# Edits to a minibinder against a ureidoglycine aminohydrolase cupin domain protein

The target is an (S)-ureidoglycine aminohydrolase cupin domain-containing protein from Alphaproteobacteria.

Target sequence: MSNLRVIRLSPDGDDVQGLSDWEDIPARRVLAGKEAKVRRHKFFVGDRSGGQVRVGVSEATAYSEKIDSYPKDEFMHVIEGSVTIIHDDGREETFVAGDSFFMPSGFNGVWKQTETIKKYFMVFDESVGG

Starting binder: SLEAAVDRADALAKSAKAKYPGSPEVQDLATKISRALYGYDDEDAEQKRERRERAERRGGGDSLEDDLAIYDDDTANLVRRLVAAEERLSQ

Here is the predicted structure of the unmutated complex.
């Protein structure tokens, strides 16, 4: 067994490298928003039976995205900014700094950001091997 | 490029879903393609670099055959199956 240690998460990302360079959110994912970008740091990546666990922090500039059958179970904690989740039945929920929420695999709806968000995330991703 | 090949797979899936709403096979394949494409969006810098190098080694053209060479095997198989299903429905 490895000598695993508890990992302190930081909103600033890696102690030395911080967050990654900004990367474009692919235009095919963008419902609305100019020059949507994301950057992140993964504190942990672990292979598991049936998928991969990732834990990190990310920032994304304002944009909206139509979500069709989300492929991950994702826990999120909002550090800064906000996001509104619009369900297929029209119900909206807005999550702001200090809020936590969970998006289950298979979710359909809209991710709507009118401002930059920074969040911690934990995902379990079943798309192992493509 | 990898990004262009991924964009074309997404467009194929969306187009097929719209053309054949009554085909369970088309709906299922298109959904599976869309889920697989999230994996390309979530890759870290090392994974993206490796895929771009792979794409360059395989020629990097815009044809369906060139795109299939860029995708991982599972995604390529899904795309092939979607194209075949659409062709059958168009006959």
């Amino acid at each position: 067994m490895s000598n695993l240690r508890v990992i302190r998460l930081s909103p600033d990302g890696d102690d030395v490298q911080g967050l990654s360079d900004w990367e474009d959110i692919p235009a095919r994912r963008v419902l609305a928003g100019k020059e949507a970008k994301v950057r992140r740091h993964k504190f942990f990546v672990g292979d598991r039976s049936g998928g991969q666990v990732r834990v990190g922090v990310s920032e994304a500039t304002a944009y909206s995205e139509k979500i069709d059958s989300y492929p991950k179970d994702e826990f999120m904690h909002v550090i800064e900014g906000s996001v509104t989740i619009i369900h297929d039945d029209g119900r909206e929920e807005t999550f702001v700094a200090g809020d936590s929420f969970f998006m289950p695999s298979g979710f359909n709806g809209v991710w709507k950001q009118t401002e930059t968000i920074k969040k911690y995330f934990m995902v379990f991703d079943e798309s192992v091997g493509g | 490029s990898l990004e262009a090949a991924v964009d074309r797979a997404d467009a194929l899936a969306k187009s097929a879903k719209a053309k054949y709403p009554g085909s369970p096979e088309v709906q299922d394949l298109a959904t599976k393609i869309s889920r697989a494409l999230y994996g390309y969006d979530d890759e870290d810098a090392e994974q993206k670099r490796e895929r771009r190098e792979r794409a360059e080694r395989r020629g990097g053209g815009d044809s369906l055959e060139d795109d299939l060479a860029i995708y991982d095997d599972d995604t390529a198989n899904l795309v092939r199956r979607l194209v075949a299903a659409e062709e059958r429905l168009s006959q």

All structures and effects on binding described here are computational predictions, not measurements.

Step 1. The binder edits Asp10→Ser and Leu37→Tyr are disfavored by the calculation. Asp10 originally rests against target Arg28, which Leu37 only grazes. Removing an acid and adding a bulky ring beside this arginine could both be costly, but the variant cannot be placed reliably, so its contacts are unknown. The starting design remains the running best.

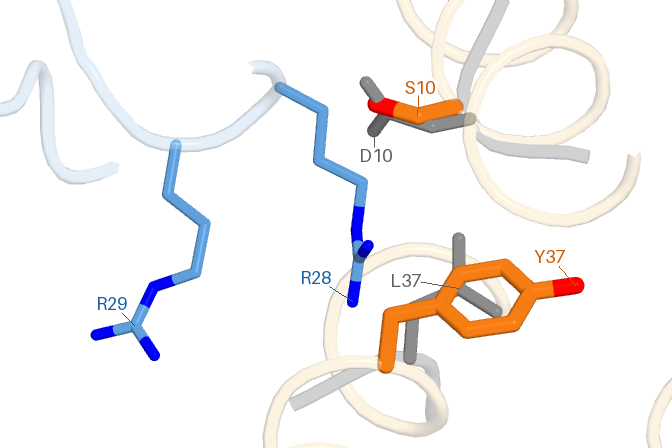
Asp10→Ser and Leu37→Tyr near target Arg28 and Arg29, with old side chains gray, new ones orange and target residues blue. Only one of the repeated predictions is pictured each time, with dashes for its possible hydrogen bonds; the text counts only contacts that most of the models share.

Step 2. Gly39→Thr with Ala45→Pro is favored, and both edits are carried forward. Neither original residue has a steady partner, whereas Thr39 hydrogen-bonds to target Ser127 and Pro45 lies against target Glu23. Binder Asp44 also gains a salt bridge to target Lys42. The added contacts may explain the gain, although neither edit can be credited alone.

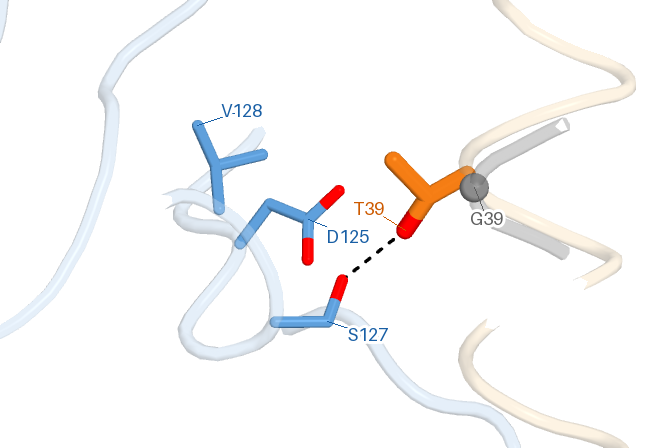
Gly39→Thr beside target Asp125, Ser127 and Val128.

Step 3. Tyr38→Ser is favored by the calculation and joins the running best. The tyrosine lies against target Arg29 and Pro71 and hydrogen-bonds to target Glu65; serine keeps the proline contact and bonds to target Lys72 instead. The binder shifts: its Thr39 trades target Ser127 for Asp125, and its Lys32 and Arg35 meet target Val128 and Glu126, respectively. The smaller side chain seems to permit a better seating, even though binder Arg35 loses a hydrogen bond to target Ser69.

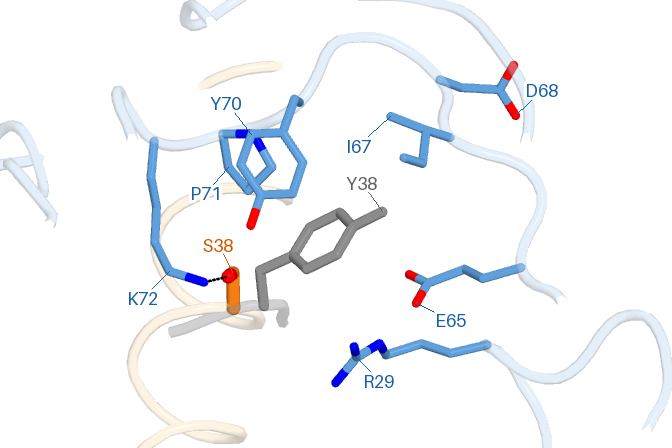
Tyr38→Ser among target Arg29, Glu65, Tyr70, Pro71 and Lys72.

Step 4. Glu86→Val is disfavored and is not kept. Neither side chain makes a lasting contact with the target from this site in the binder's fifth helix, so the contacts do not explain the result.

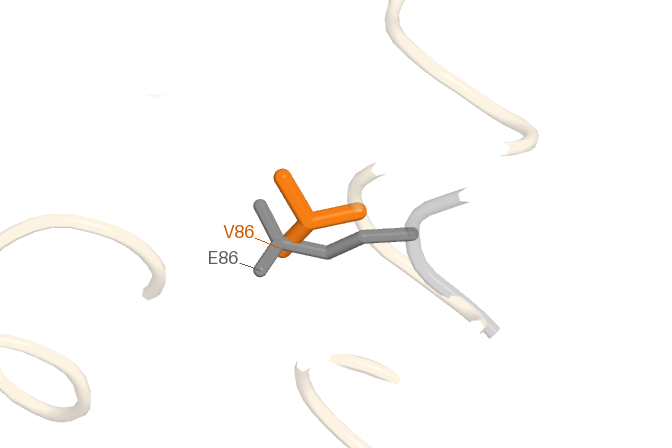
Glu86→Val, with no target residue near enough to be drawn.

Step 5. With Val6→Ile and Asp44→Val, the calculation disfavors the design. Binder position 6 only brushes target Arg28 either way. In the binder's loop, however, the salt bridge from Asp44 to target Lys42 gives way to a faint contact with target Glu23, a plausible source of the penalty. Binder Lys48 gains contact with that glutamate, but Lys32 leaves target Val128 and Arg35 loses its hydrogen bond to target Ser105.

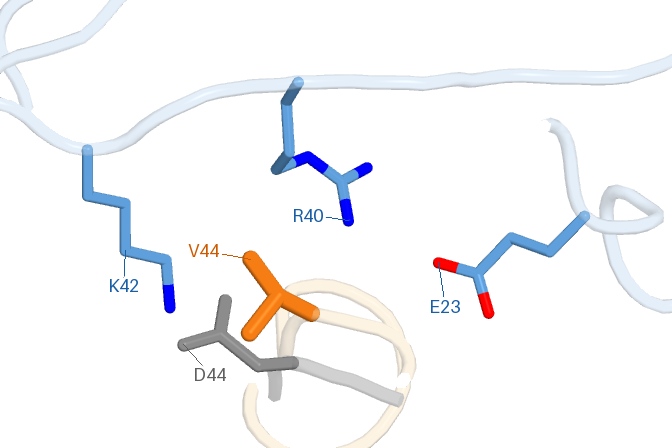
Asp44→Val near target Glu23, Arg40 and Lys42.

Step 6. Glu43→Leu and Asp67→Thr together are favored, giving a new running best. Loop residue 43 skims target Glu23 and Lys42 before and after, with leucine also just reaching target Arg40. Position 67, in the binder's fourth helix, has no steady partner in either form. The pair removes negative charge, but the contacts offer no clear reason for the gain.

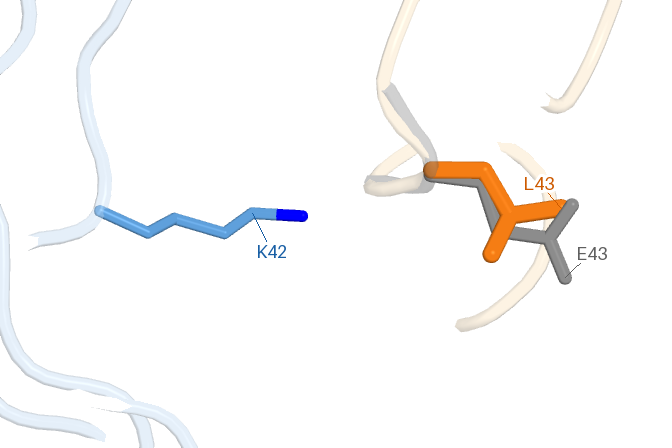
Glu43→Leu beside target Lys42.

Step 7. Asp10→Gly with Asp41→Val is strongly disfavored by the calculation. In the running best, Asp41 forms salt bridges with target Arg28 and Arg29, and Asp10 lies against Arg28. The variant has no dependable placement. Neither replacement can balance the charge of these arginines, and glycine may also loosen the binder's first helix.

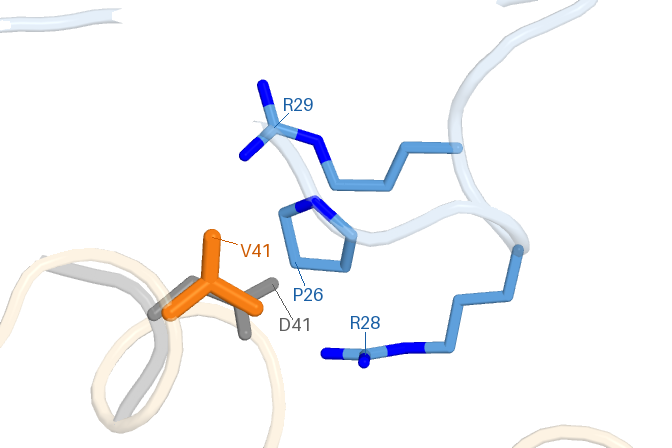
Asp41→Val, with the variant laid onto the earlier design's pose, near target Pro26, Arg28 and Arg29.

Step 8. Asp10→Gly, now paired with Arg35→Pro, is strongly disfavored. From the binder's second helix, Arg35 hydrogen-bonds to target Ser105 and the backbone of Pro71, forms a salt bridge with Glu126 and lies against Val128. Proline retains contact with target Pro71 and makes a backbone hydrogen bond to Ser127, but offers neither the charge nor the reach of arginine, and it tends to distort helices. Binder Leu78 also parts from target Val128. The share owed to Gly10 cannot be separated.

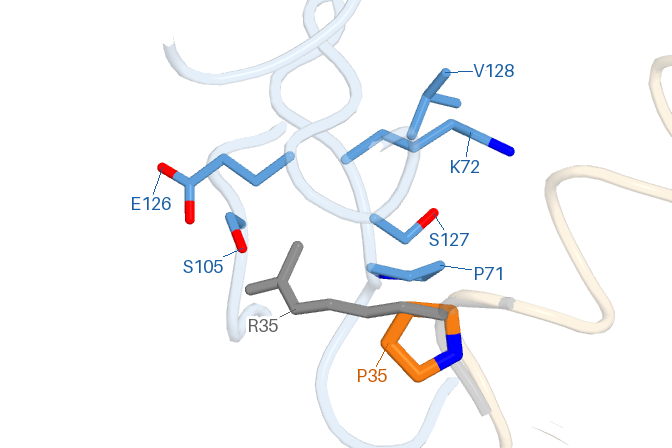
Arg35→Pro among target Pro71, Ser105, Glu126, Ser127 and Val128.

Step 9. Ser38→Arg and Leu43→Glu give a design that the calculation strongly disfavors. Arg38 gains a salt bridge to target Glu65, but gives up the serine's hydrogen bond and brings positive charge close to target Arg29 and Lys72. The binder shifts, gaining contacts with target Arg28 while its Thr39 loses target Asp125 and its Asp41 loses the salt bridge to Arg29. Bulk and repulsion at position 38 are likely causes, though the restored Glu43, which has no steady partner, may contribute.

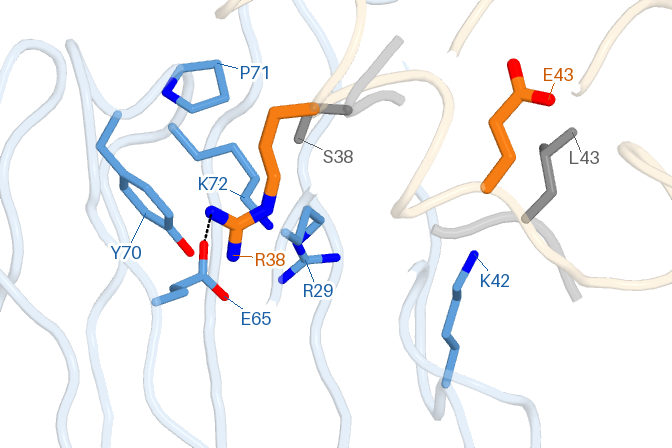
Ser38→Arg and Leu43→Glu with target Arg29, Lys42, Glu65, Pro71 and Lys72.

Step 10. Val6→Arg, made alone, is strongly disfavored. The valine, in the binder's first helix, sits just within reach of target Arg28. Repulsion between the arginines is a reasonable inference, but the variant yields no trustworthy arrangement in which to check it.

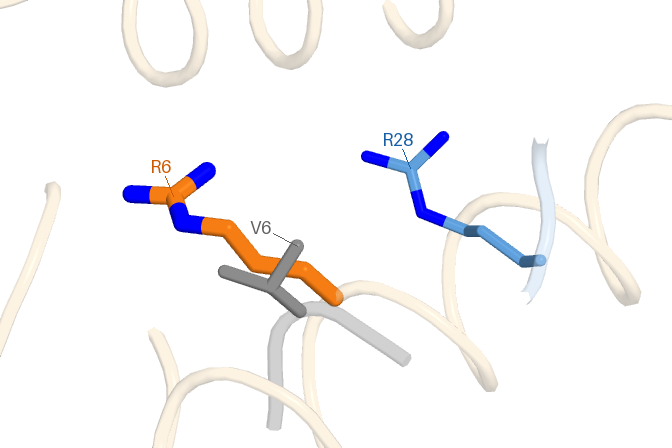
Val6→Arg beside target Arg28.

Step 11. The combination of Arg35→Tyr and Asp42→Ser is strongly disfavored by the calculation. It removes both the arginine that pairs with target Glu126 and the aspartate that forms salt bridges with target Arg54 and Lys72. How the variant would sit is uncertain. Its neutral hydroxyl groups probably cannot stand in for these complementary charges, although the cost of each edit is unknown.

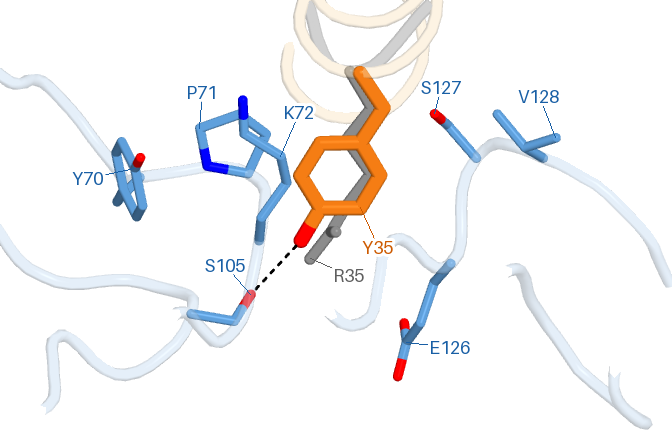
Arg35→Tyr near target Pro71, Ser105, Glu126 and Val128.

Step 12. Ser38→Tyr, which restores the starting residue, is disfavored. The ring returns to target Arg29, Tyr70 and Pro71, and its hydroxyl bonds to Glu65, while the bond to target Lys72 disappears. As the binder shifts, its Thr39 moves from target Asp125 back to Ser127, and its Arg35 and Leu78 leave target Val128. This agrees with step 3: a large residue here seems to make local contacts at the expense of the wider fit.

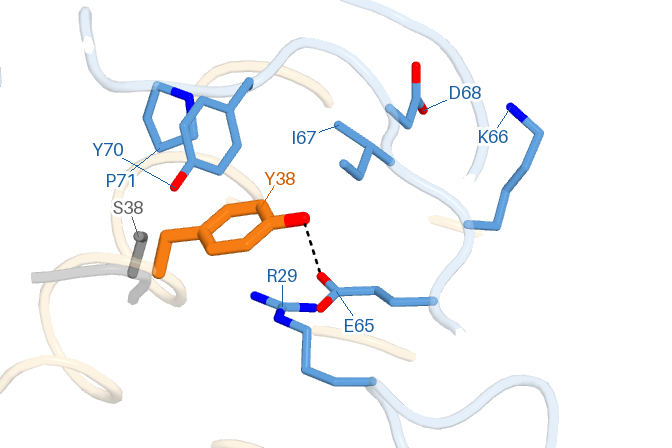
Ser38→Tyr among target Arg29, Glu65, Tyr70 and Pro71.

Step 13. Ser34→Asn with Tyr71→Leu is favored by the calculation, and both enter the running best. Ser34 has no persistent partner, but the longer asparagine hydrogen-bonds to the backbone of target Ser69. Binder position 71, in a loop, makes no steady contact before or after. The new bond is the visible explanation, though the edits are not tested separately.

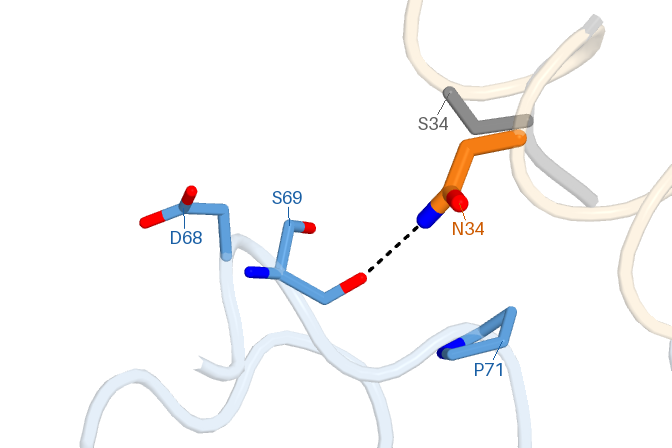
Ser34→Asn beside target Asp68, Ser69 and Pro71.

Step 14. Lys48→Arg, in the binder's third helix, is disfavored. Both residues form a salt bridge with target Glu23, but arginine also comes close to target Arg40, where like charges may repel. Farther away, binder Asp7 loses its salt bridge to target Arg28. The lysine stays.

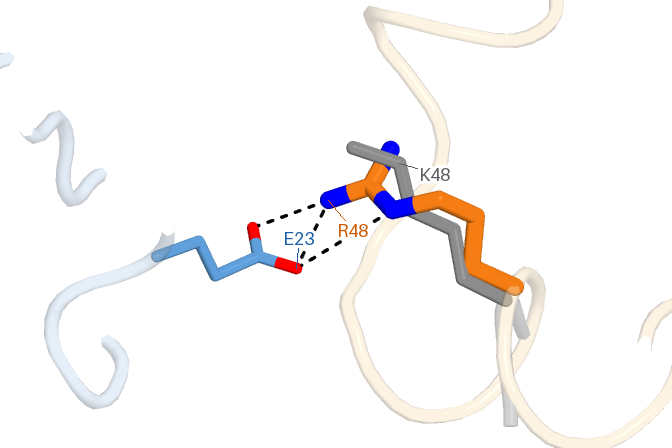
Lys48→Arg beside target Glu23.

Step 15. When Thr31→His accompanies Thr39→Asn, the design is disfavored. His31 turns a marginal contact with target Ser69 into close packing and a hydrogen bond, and binder Asn34 gains a bond to the backbone of target Asp68. Asn39, however, loses the threonine's hydrogen bond to target Asp125 and only skirts that residue and Arg54. This loss may outweigh the gains.

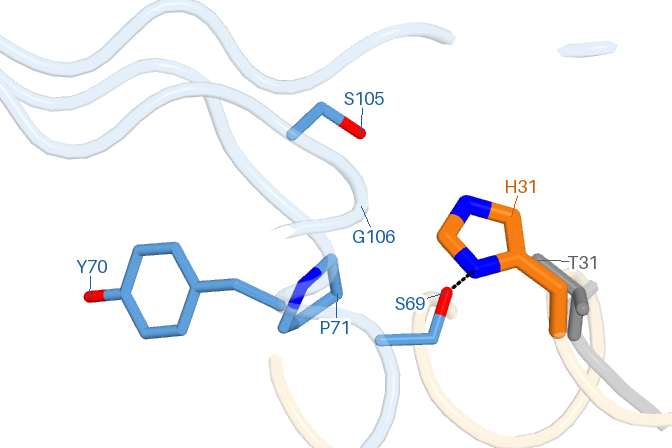
Thr31→His near target Ser69, Tyr70, Pro71 and Ser105.

Step 16. Thr31→Ile and Leu37→Phe are disfavored by the calculation, leaving the running best unchanged. Before and after, binder position 31 grazes target Ser69 and position 37 grazes target Arg28. The added nonpolar bulk finds no new partner, and the contacts leave the penalty unexplained.

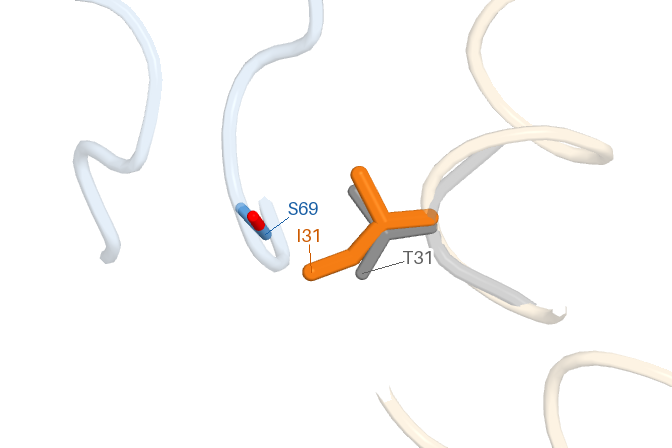
Thr31→Ile beside target Ser69.

Step 17. Asn34→Phe together with Lys48→His is strongly disfavored. A phenylalanine side chain cannot repeat the hydrogen bond to the backbone of target Ser69, and histidine, shorter than lysine and mostly neutral, is a poor salt-bridge partner for target Glu23. Either loss could matter, but the modelled complex is too uncertain to show the new contacts.

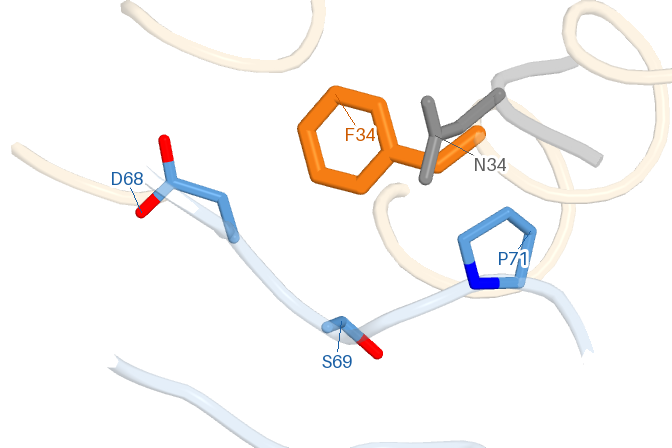
Asn34→Phe near target Asp68, Ser69 and Pro71.

The overall best is the design from step 13, which the calculation strongly favors over the start and models with a confident interface. It carries Ser34→Asn, Tyr38→Ser, Gly39→Thr, Glu43→Leu, Ala45→Pro, Asp67→Thr and Tyr71→Leu.

Final binder: SLEAAVDRADALAKSAKAKYPGSPEVQDLATKINRALSTYDDLDPEQKRERRERAERRGGGDSLEDTLAILDDDTANLVRRLVAAEERLSQ

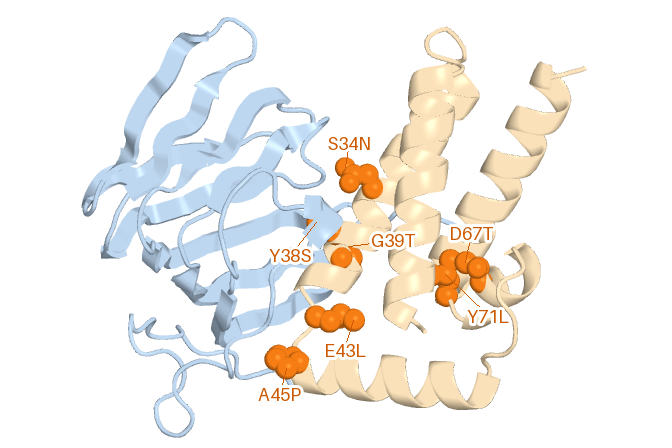
The whole final complex, with the target pale blue, the binder pale orange and side chains that differ from the start as orange spheres.

The predictions favor an interface carried by the binder's second helix and the residues just after it, with charges matched locally. Binder Asp7, Asp10 and Asp41 face the target's Arg28 and Arg29 patch, Asp42 meets target Arg54 and Lys72, and Asp44 meets target Lys42. Binder Arg35 and Lys48 answer target Glu126 and Glu23. Compact polar side chains supply hydrogen bonds: Asn34 to the backbone of target Ser69, Thr39 to target Asp125 and, best supported by single edits, Ser38 to target Lys72. Binder Lys32, Arg35, Ala36 and Leu78 gather around target Val128, while Pro45 rests on target Ser20 and Glu23.

The predictions disfavor bulk at binder position 38 and arginine at positions 6 and 48, where target arginines lie nearby. On the evidence of paired edits, they also disfavor stripping the interface acids, replacing Arg35 or Asn34 with side chains that cannot keep their polar bonds, and enlarging the peripheral residues at binder positions 31 and 37.